A binder for this site has to solve two chemical problems at once: it must accommodate a pair of neighbouring, positively charged arginines, and it must cover the mixed polar and hydrophobic surface of nearby helices and strands. The target is an RNA polymerase alpha subunit C-terminal domain-containing protein from Bacillota, possibly just one domain of it.

Target sequence: METFYKPLTPAFRSDITAGIHKNMTELNACQPNALVNIQKIGLIQLEKLINALPDGYPIPLERRSGE

Starting antibody Fv: VH: EVQLVESGGGLVQPGGSLRLSCAASGFTFTDNFMNWVRQAPGKGLEWVGEIFDTDLSPTTHYAESVKGRFTISRDDSKNSLYLQMNSLKTEDTAVYYCAREYVGTDGGGNYYFVMDPWGQGTTVTVSS VL: DIVMTQTPLSLSVTPGQPASISCKSSQSLVNSNGNTSLNWVLQKPGQSPQRLIYEVSNRDSGVPDRFSGSGSGTDFTLKISRVEAEDVGVYYCMQNYRMITFGQGTKLEIK

Predicted starting complex, target first:
């Protein structure tokens, strides 16, 4: 696996936040408990982070190696 | 609409050279990995190679069967992918497809690579 | 290279009947995130390949729910609950965990 950096374009940011909202919707349909609430808090903080980063911020991701 | 259109196929003699092009539209070309995949007549799919660019220089990888003979390049200003084929052999006869590979995400920290779309293909025939 | 082995290589099915295609990889396709880089690609007669299923079980937009993918690690299955005439073509499993490799293909025909 090799690290590459994907720029946080408006399109990529939108894809990430749409996924966060989908996961939040699924958690909101669950029976409330402490674990569900911790997961929701995590998603809220992740969305705040993603929205605070500038356009073009280099997001580190892992990709298959060429070897 | 996301589209990929290959061109440049034709008839060439063994030992010859040919350059294929893939014109992309409907997506941000620079954000995507690009692949070449070929299909010999009556045969299955074979990956040829990939290219992606992370700011400074392109990274390319090739199937062993074409390494040293084929070169993948891209021109981001033209939204175009290229395959330079040298020292062609009869076994290189195939339909050549370009295919986009993009990062998909579920927003929960997971991400994966998705190969879509594929072009329509361009035919290369290597024959004396 | 990761070898992908499909069985059967040819399948003749009466319309309305189920079909099942097996794909085995020579090594695990599970990455460090827990995702599994196994895909199914369909090539209909006279057409270019098209995505059918990605990440084991996720159907592409427009793929009918009679198609389902399952499996884990090295053993994967594509099922069609009720084969229709439009399903004819060659089905390939593909891994993009490492340098991409395809299975040999399974030709689906209507009898």
């Amino acid at each position: 696996m090799e690290t590459f950096y994907k720029p946080l374009t408006p399109a990529f940011r939108s894809d990430i936040t749409a996924g966060i909202h989908k996961n939040m919707t699924e958690l909101n349909a669950c029976q409330p408990n402490a674990l569900v609430n911790i997961q929701k808090i995590g998603l809220i903080q992740l969305e705040k982070l993603i929205n605070a980063l500038p356009d073009g911020y280099p997001i580190p991701l892992e990709r298959r190696s060429g070897e | 609409e996301v589209q990929l259109v290959e061109s440049g196929g034709g008839l060439v003699q063994p030992g010859g050279s040919l350059r294929l092009s893939c014109a992309a539209s409907g997506f941000t070309f620079t954000d995507n990995f690009m692949n070449w995949v070929r299909q010999a007549p009556g045969k299955g799919l074979e990956w040829v190679g990939e290219i992606f660019d992370t700011d400074l220089s392109p990274t390319t990888h090739y199937a062993e069967s074409v390494k040293g003979r084929f070169t993948i390049s891209r021109d981001d200003s033209k939204n175009s992918l290229y395959l330079q084929m040298n020292s062609l052999k009869t076994e290189d006869t195939a339909v050549y497809y370009c295919a986009r590979e993009y990062v998909g995400t579920d927003g929960g920290g997971n991400y994966y690579f998705v190969m879509d779309p594929w072009g329509q293909g361009t035919t290369v025939t290597v024959s004396s | 290279d990761i070898v992908m082995t499909q069985t059967p290589l040819s399948l003749s099915v009466t319309p309305g009947q189920p079909a099942s295609i097996s794909c085995k990889s020579s090594q695990s396709l599970v990455n460090s995130n827990g995702n599994t880089s196994l895909n199914w690609v369909l090539q209909k007669p006279g057409q270019s390949p098209q995505r059918l299923i990605y990440e084991v079980s996720n159907r592409d937009s427009g793929v009918p729910d009679r198609f389902s993918g399952s499996g884990s690690g090295t053993d994967f299955t594509l099922k069609i609950s009720r084969v229709e005439a439009e399903d004819v073509g060659v089905y390939y499993c593909m891994q993009n965990y490492r340098m991409i490799t395809f299975g040999q293909g399974t030709k689906l025909e209507i009898k």

H: marks the binder's heavy chain and L: its light chain, while target residues have no prefix. Numbering is sequential along each chain. All complexes are modelled, and the binding outcomes are predicted from them rather than measured.

The starting design serves as the first running best. Its H:Glu50 and H:Glu101 each form salt bridges with Arg63 and Arg64, while the long CDR-H3 loop reaches across Leu61 to the helical residues Ile16 and Asn23.

Suppose H:E50D and H:Y111R are present. Does the antibody become a poorer binder? Yes, it is predicted to be poorer, so the starting design stays. Aspartate keeps the charge that H:Glu50 offers the arginines but shortens its reach. Arginine replaces a ring that rests on Leu61 and hydrogen-bonds to the Glu62 backbone. The variant has no reliable pose, and either mutation could be responsible.

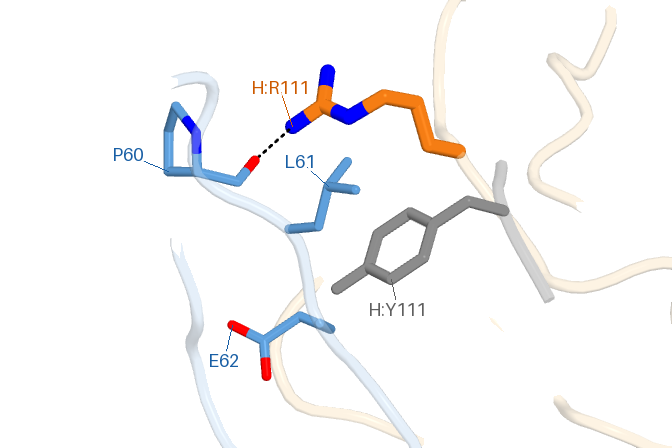
H:Y111R is shown with the old side chain in gray, the new one in orange, and target residues Pro60, Leu61 and Glu62 in blue. Dashes in these pictures mark polar contacts in a single prediction; some don't hold up in repeat predictions, and the text doesn't count them.

If we introduce H:D106G and H:Y111L, what happens to binding? Predicted binding increases greatly, and both mutations enter the running best. H:Leu111 gives up the tyrosine's hydrogen bond but lies against both Ile16 and Leu61, a natural match for an aliphatic side chain. H:Gly106 loses the aspartate's backbone hydrogen bond to Asn23 and only grazes Asn23 and Leu43.

The pose also shifts: H:Asp31 gains hydrogen bonds to Lys6 and Thr9, H:Thr28 meets Ala11, and H:Thr105 stops packing against Asp15 and Ile16. Flexible glycine and smaller leucine may together let the loop settle differently.

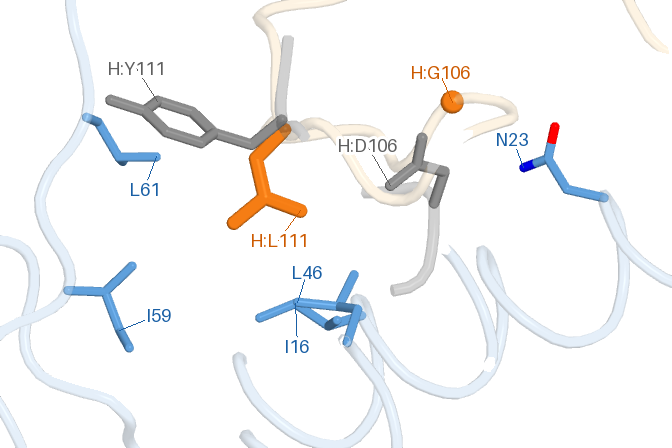
H:Y111L and H:D106G appear with Ile16, Asn23 and Leu61, the old binder overlaid on the new pose.

So if we introduce L:N31Y and L:R98W, does binding go down? Yes, it is predicted to drop sharply. L:Asn31 touches Met1, and L:Arg98 lies against Arg64 despite their like charges. Removing that repulsion sounds helpful, yet no dependable pose emerges. The two bulky rings may be hard to accommodate.

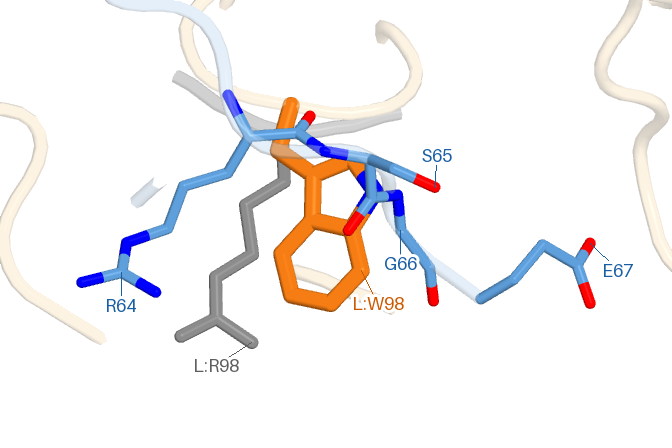
L:R98W is overlaid on the earlier pose beside Arg64, Ser65, Gly66 and Glu67.

Are H:T105I and L:Y97F likely to hurt the interaction? Yes, they are expected to hurt it. Isoleucine keeps the contacts with Gly19, Ile20 and Asn23 and adds Leu46, but cannot make threonine's hydrogen bond to the Ile16 backbone. L:Phe97 keeps Met1 and loses Arg64. The backbone hydrogen bond between H:Gly108 and Gln39 also goes, so extra hydrophobic contact apparently fails to repay the losses.

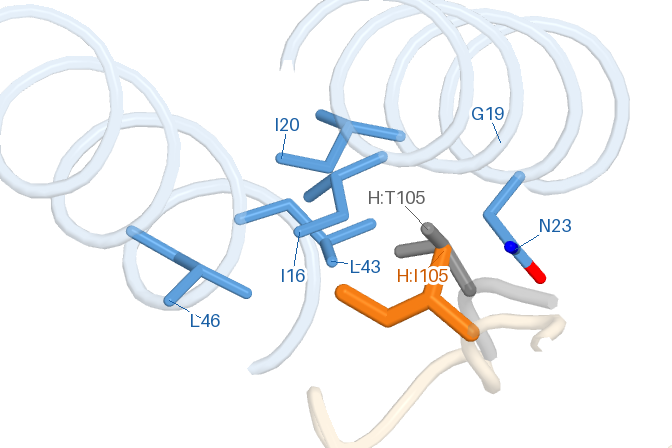
H:T105I is shown among Ile16, Gly19, Ile20, Asn23 and Leu46.

Should the variant with H:E101T and H:G106A bind worse than the running best? Yes, it is predicted to bind far worse. Threonine is short and neutral, so it cannot keep the salt bridge from H:Glu101 to Arg63, and alanine restricts the loop near Asn23. With no trustworthy pose, both explanations remain open.

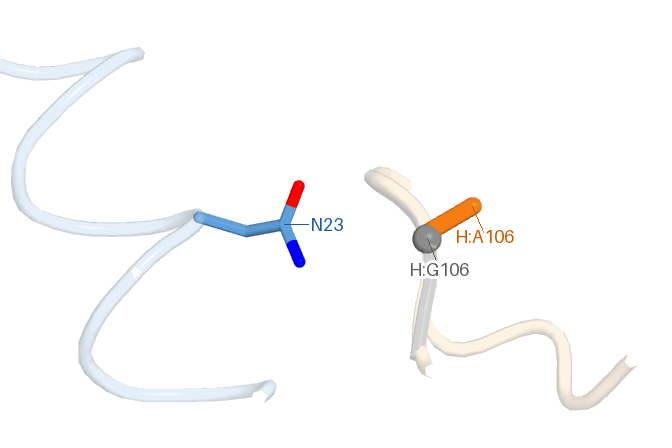
H:G106A is shown beside Asn23.

Could H:E101Q and L:M99R give the binder a tighter hold? No, the computed hold is much looser, and the pose is uncertain. Glutamine has glutamate's shape without the charge that attracts Arg63. Arginine replaces a methionine lying against Gly66 and Glu67. Both mutations make the binder more positive near the target's arginines, a plausible cause.

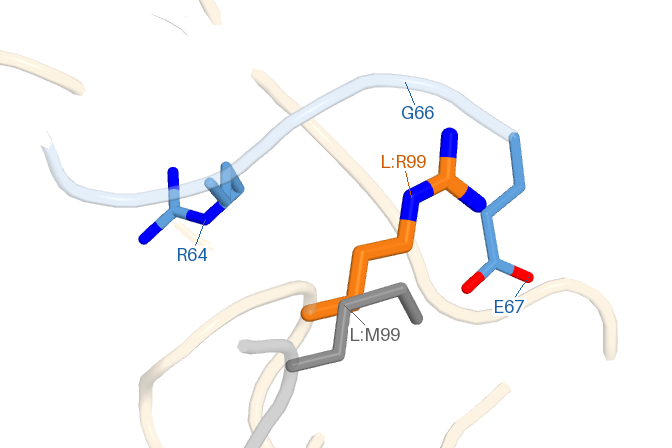
L:M99R appears with Arg64, Gly66 and Glu67.

Suppose H:T28M and H:F33E are present. Is this a poorer binder? No, it is predicted to be about as good as before, and the running best is unchanged. H:Met28 touches Ala11 as threonine does. H:Glu33 keeps phenylalanine's contact with Arg63 and adds a salt bridge. Elsewhere, contacts with Pro7 and Phe4 and the hydrogen bond from H:Thr105 to Ile16 disappear, perhaps cancelling the gain.

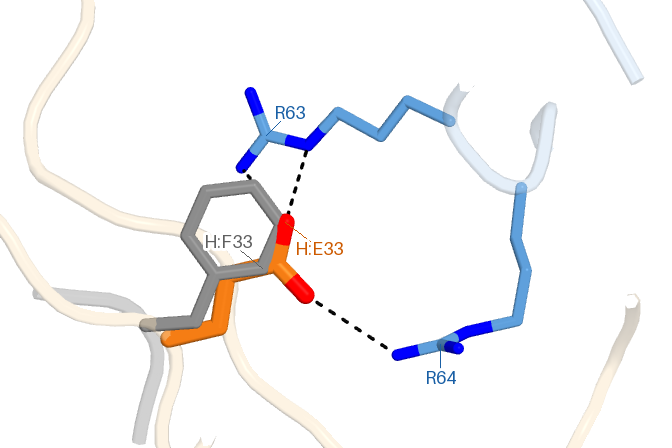
H:F33E is shown with Arg63 and Arg64.

If we introduce H:T105L and L:Y97Q, what happens to binding? Predicted binding decreases greatly. Like isoleucine, leucine reaches Leu46 and forfeits the hydrogen bond to Ile16, while L:Gln97 keeps only Met1. This time the backbone bonds from H:105 and H:Gly107 to Asn23 vanish, along with that from H:Gly108 to Gln39. A larger hydrophobic side chain may pull the loop away from its polar partners.

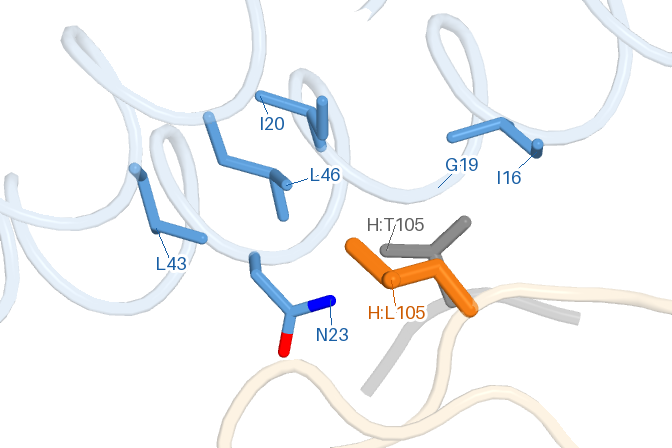
H:T105L appears among Ile16, Gly19, Ile20, Asn23 and Leu46.

So if we introduce H:F52E and H:T54S, does binding go down? No, it is predicted to go up, and both mutations join the running best. In CDR-H2, H:Phe52 rests on Phe4, which glutamate only brushes, and neither residue at H:54 makes a lasting contact. L:Asn33 gains Glu62, while the same contacts disappear as in the H:F33E step. These changes do not readily explain the gain, though added negative charge may suit the nearby arginines.

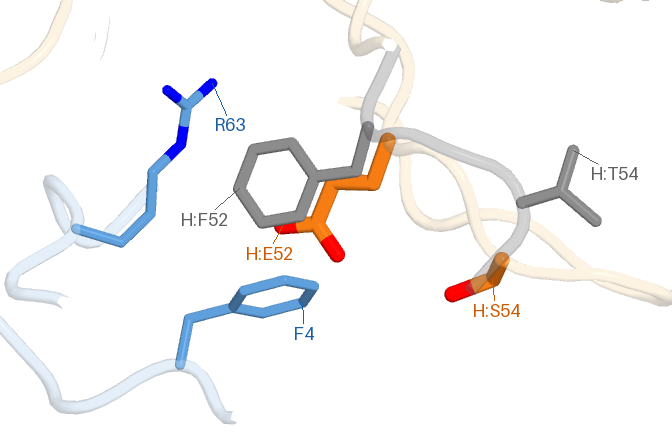
H:F52E and H:T54S are shown with Phe4 and Arg63.

Are H:G109E and H:F113H likely to hurt the interaction? Yes, they are expected to hurt it badly, leaving no reliable pose. H:Gly109 skims Gly42, Leu43 and Leu46, an unpromising place for a charge. H:Phe113 covers Leu61 and Arg63, which the smaller, more polar histidine may do less well.

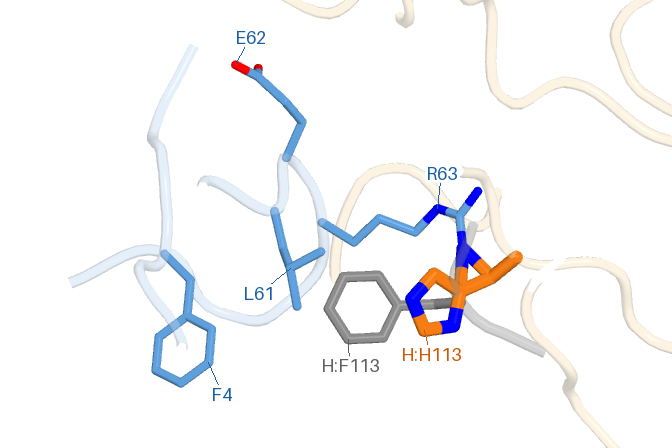
H:F113H appears with Phe4, Leu61, Glu62 and Arg63.

Should the variant with H:G106H and L:I100E bind worse than the running best? Yes, far worse in the prediction. Histidine, like glycine, hardly reaches Asn23 and Leu43. L:Glu100 replaces isoleucine's packing against Arg64 with salt bridges to both arginines, but Arg64 loses its bonds to H:Asn35 and H:Glu101. The new acid may compete with existing partners, and losing glycine may carry its own cost.

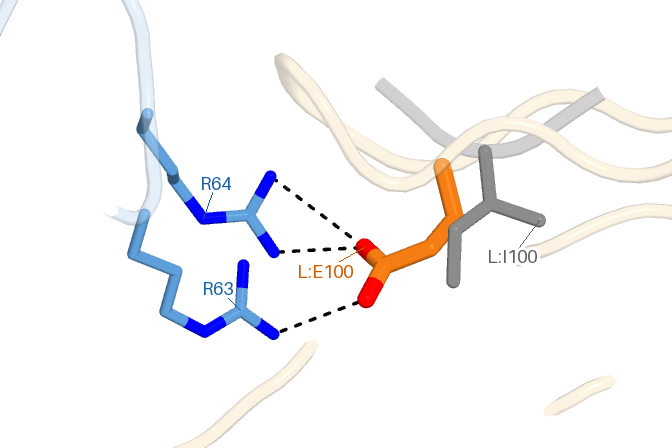
L:I100E is shown with Arg63 and Arg64.

Could H:E101Q and L:Y97F give the binder a tighter hold? No, the modelled hold is much looser, with no settled pose. In the running best, H:Glu101 pairs with both arginines, whereas L:Tyr97 touches only Met1. The lost charge is the likelier cause, although L:Y97F also appears in an earlier unfavorable step.

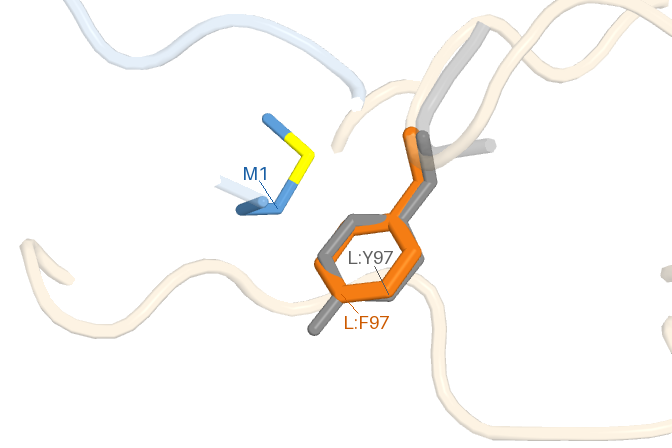
L:Y97F is overlaid on the earlier pose beside Met1.

Suppose H:G106Y and L:D60Y are present. Is this a poorer binder? Yes, it is predicted to be poorer. H:Tyr106 makes fuller contact with Asn23 than glycine does, but L:Ser32 loses its hydrogen bond to Glu62. Neither residue at L:60 steadily touches the target, so suspicion falls on replacing the glycine, though an indirect effect of L:D60Y is possible.

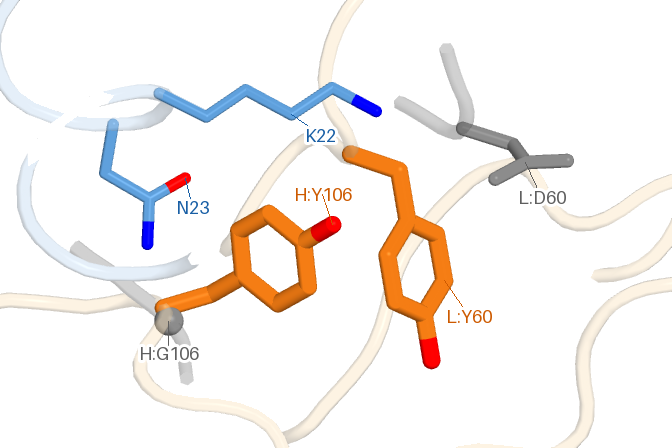
H:G106Y and L:D60Y are shown with target residues Lys22 and Asn23.

If we introduce H:E101Q and H:L111Y, what happens to binding? Predicted binding decreases steeply, and no dependable pose remains. Glutamine cannot form the two salt bridges, and the original tyrosine returns where leucine fits against Ile16 and Leu61. Both charge pairing and hydrophobic fit may suffer.

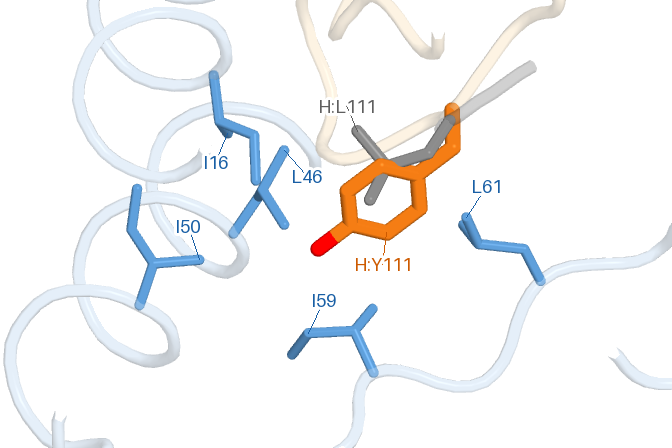
H:L111Y is overlaid on the earlier pose among Ile16, Leu46, Ile50, Ile59 and Leu61.

So if we introduce H:N35P and H:G106Q, does binding go down? Yes, it is computed to drop sharply. Proline loses asparagine's hydrogen bond to Arg64 and may distort the backbone, since H:Phe33 and H:Glu50 also let go of Arg63. Glutamine offers no compensation, grazing Asn23 and Leu43 just as glycine does.

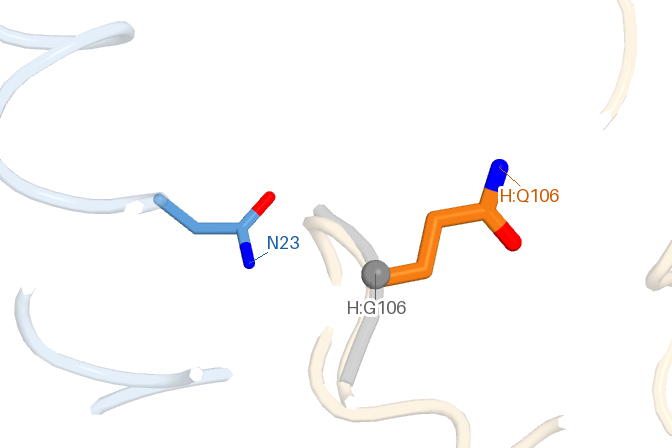
H:G106Q is shown beside Asn23.

Are H:G106L and H:G108A likely to hurt the interaction? Yes, they are expected to hurt it severely. H:Gly106 sits near Asn23 and Leu43, and H:Gly108 bonds backbone to backbone with Gln39. Side chains could crowd this approach or disfavor the loop's bend, but there is no reliable pose to check.

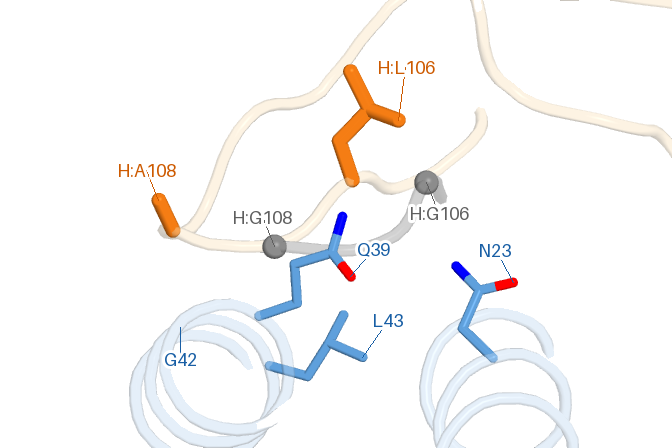
H:G108A and H:G106L appear with Asn23, Gln39, Gly42 and Leu43.

The best design overall carries H:F52E, H:T54S, H:D106G and H:Y111L. It is predicted to bind far better than the start, with moderate confidence in its modelled interface.

Final sequence: VH: EVQLVESGGGLVQPGGSLRLSCAASGFTFTDNFMNWVRQAPGKGLEWVGEIEDSDLSPTTHYAESVKGRFTISRDDSKNSLYLQMNSLKTEDTAVYYCAREYVGTGGGGNLYFVMDPWGQGTTVTVSS VL: DIVMTQTPLSLSVTPGQPASISCKSSQSLVNSNGNTSLNWVLQKPGQSPQRLIYEVSNRDSGVPDRFSGSGSGTDFTLKISRVEAEDVGVYYCMQNYRMITFGQGTKLEIK

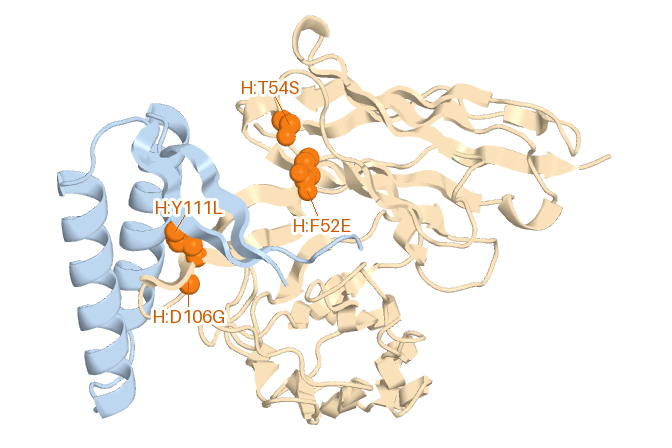
The final complex shows the target in pale blue, the binder in pale orange, and side chains that differ from the start as orange spheres.

The predictions favor a binder that meets Arg63 and Arg64 with glutamates at H:50 and H:101, supported by a hydrogen bond from H:Asn35 and packing from L:Ile100. They favor hydrophobic side chains over Leu61, with leucine at H:111 also reaching Ile16 and phenylalanine at H:113 also reaching Arg63. Along the helices they favor a small polar threonine at H:105 and glycines from H:106 to H:109, a stretch whose backbone bonds to Asn23 and Gln39. Glutamate at H:52 with serine at H:54 is also preferred, despite little direct contact.

The predictions argue against neutralizing H:Glu101, adding side chains to the glycine stretch, placing large hydrophobic residues at H:105, or putting proline at H:35. An extra salt bridge is no guarantee of improvement, particularly when it displaces an existing one. Because every step changes two residues, these preferences remain inferences, best supported where they recur, as at H:101 and H:106.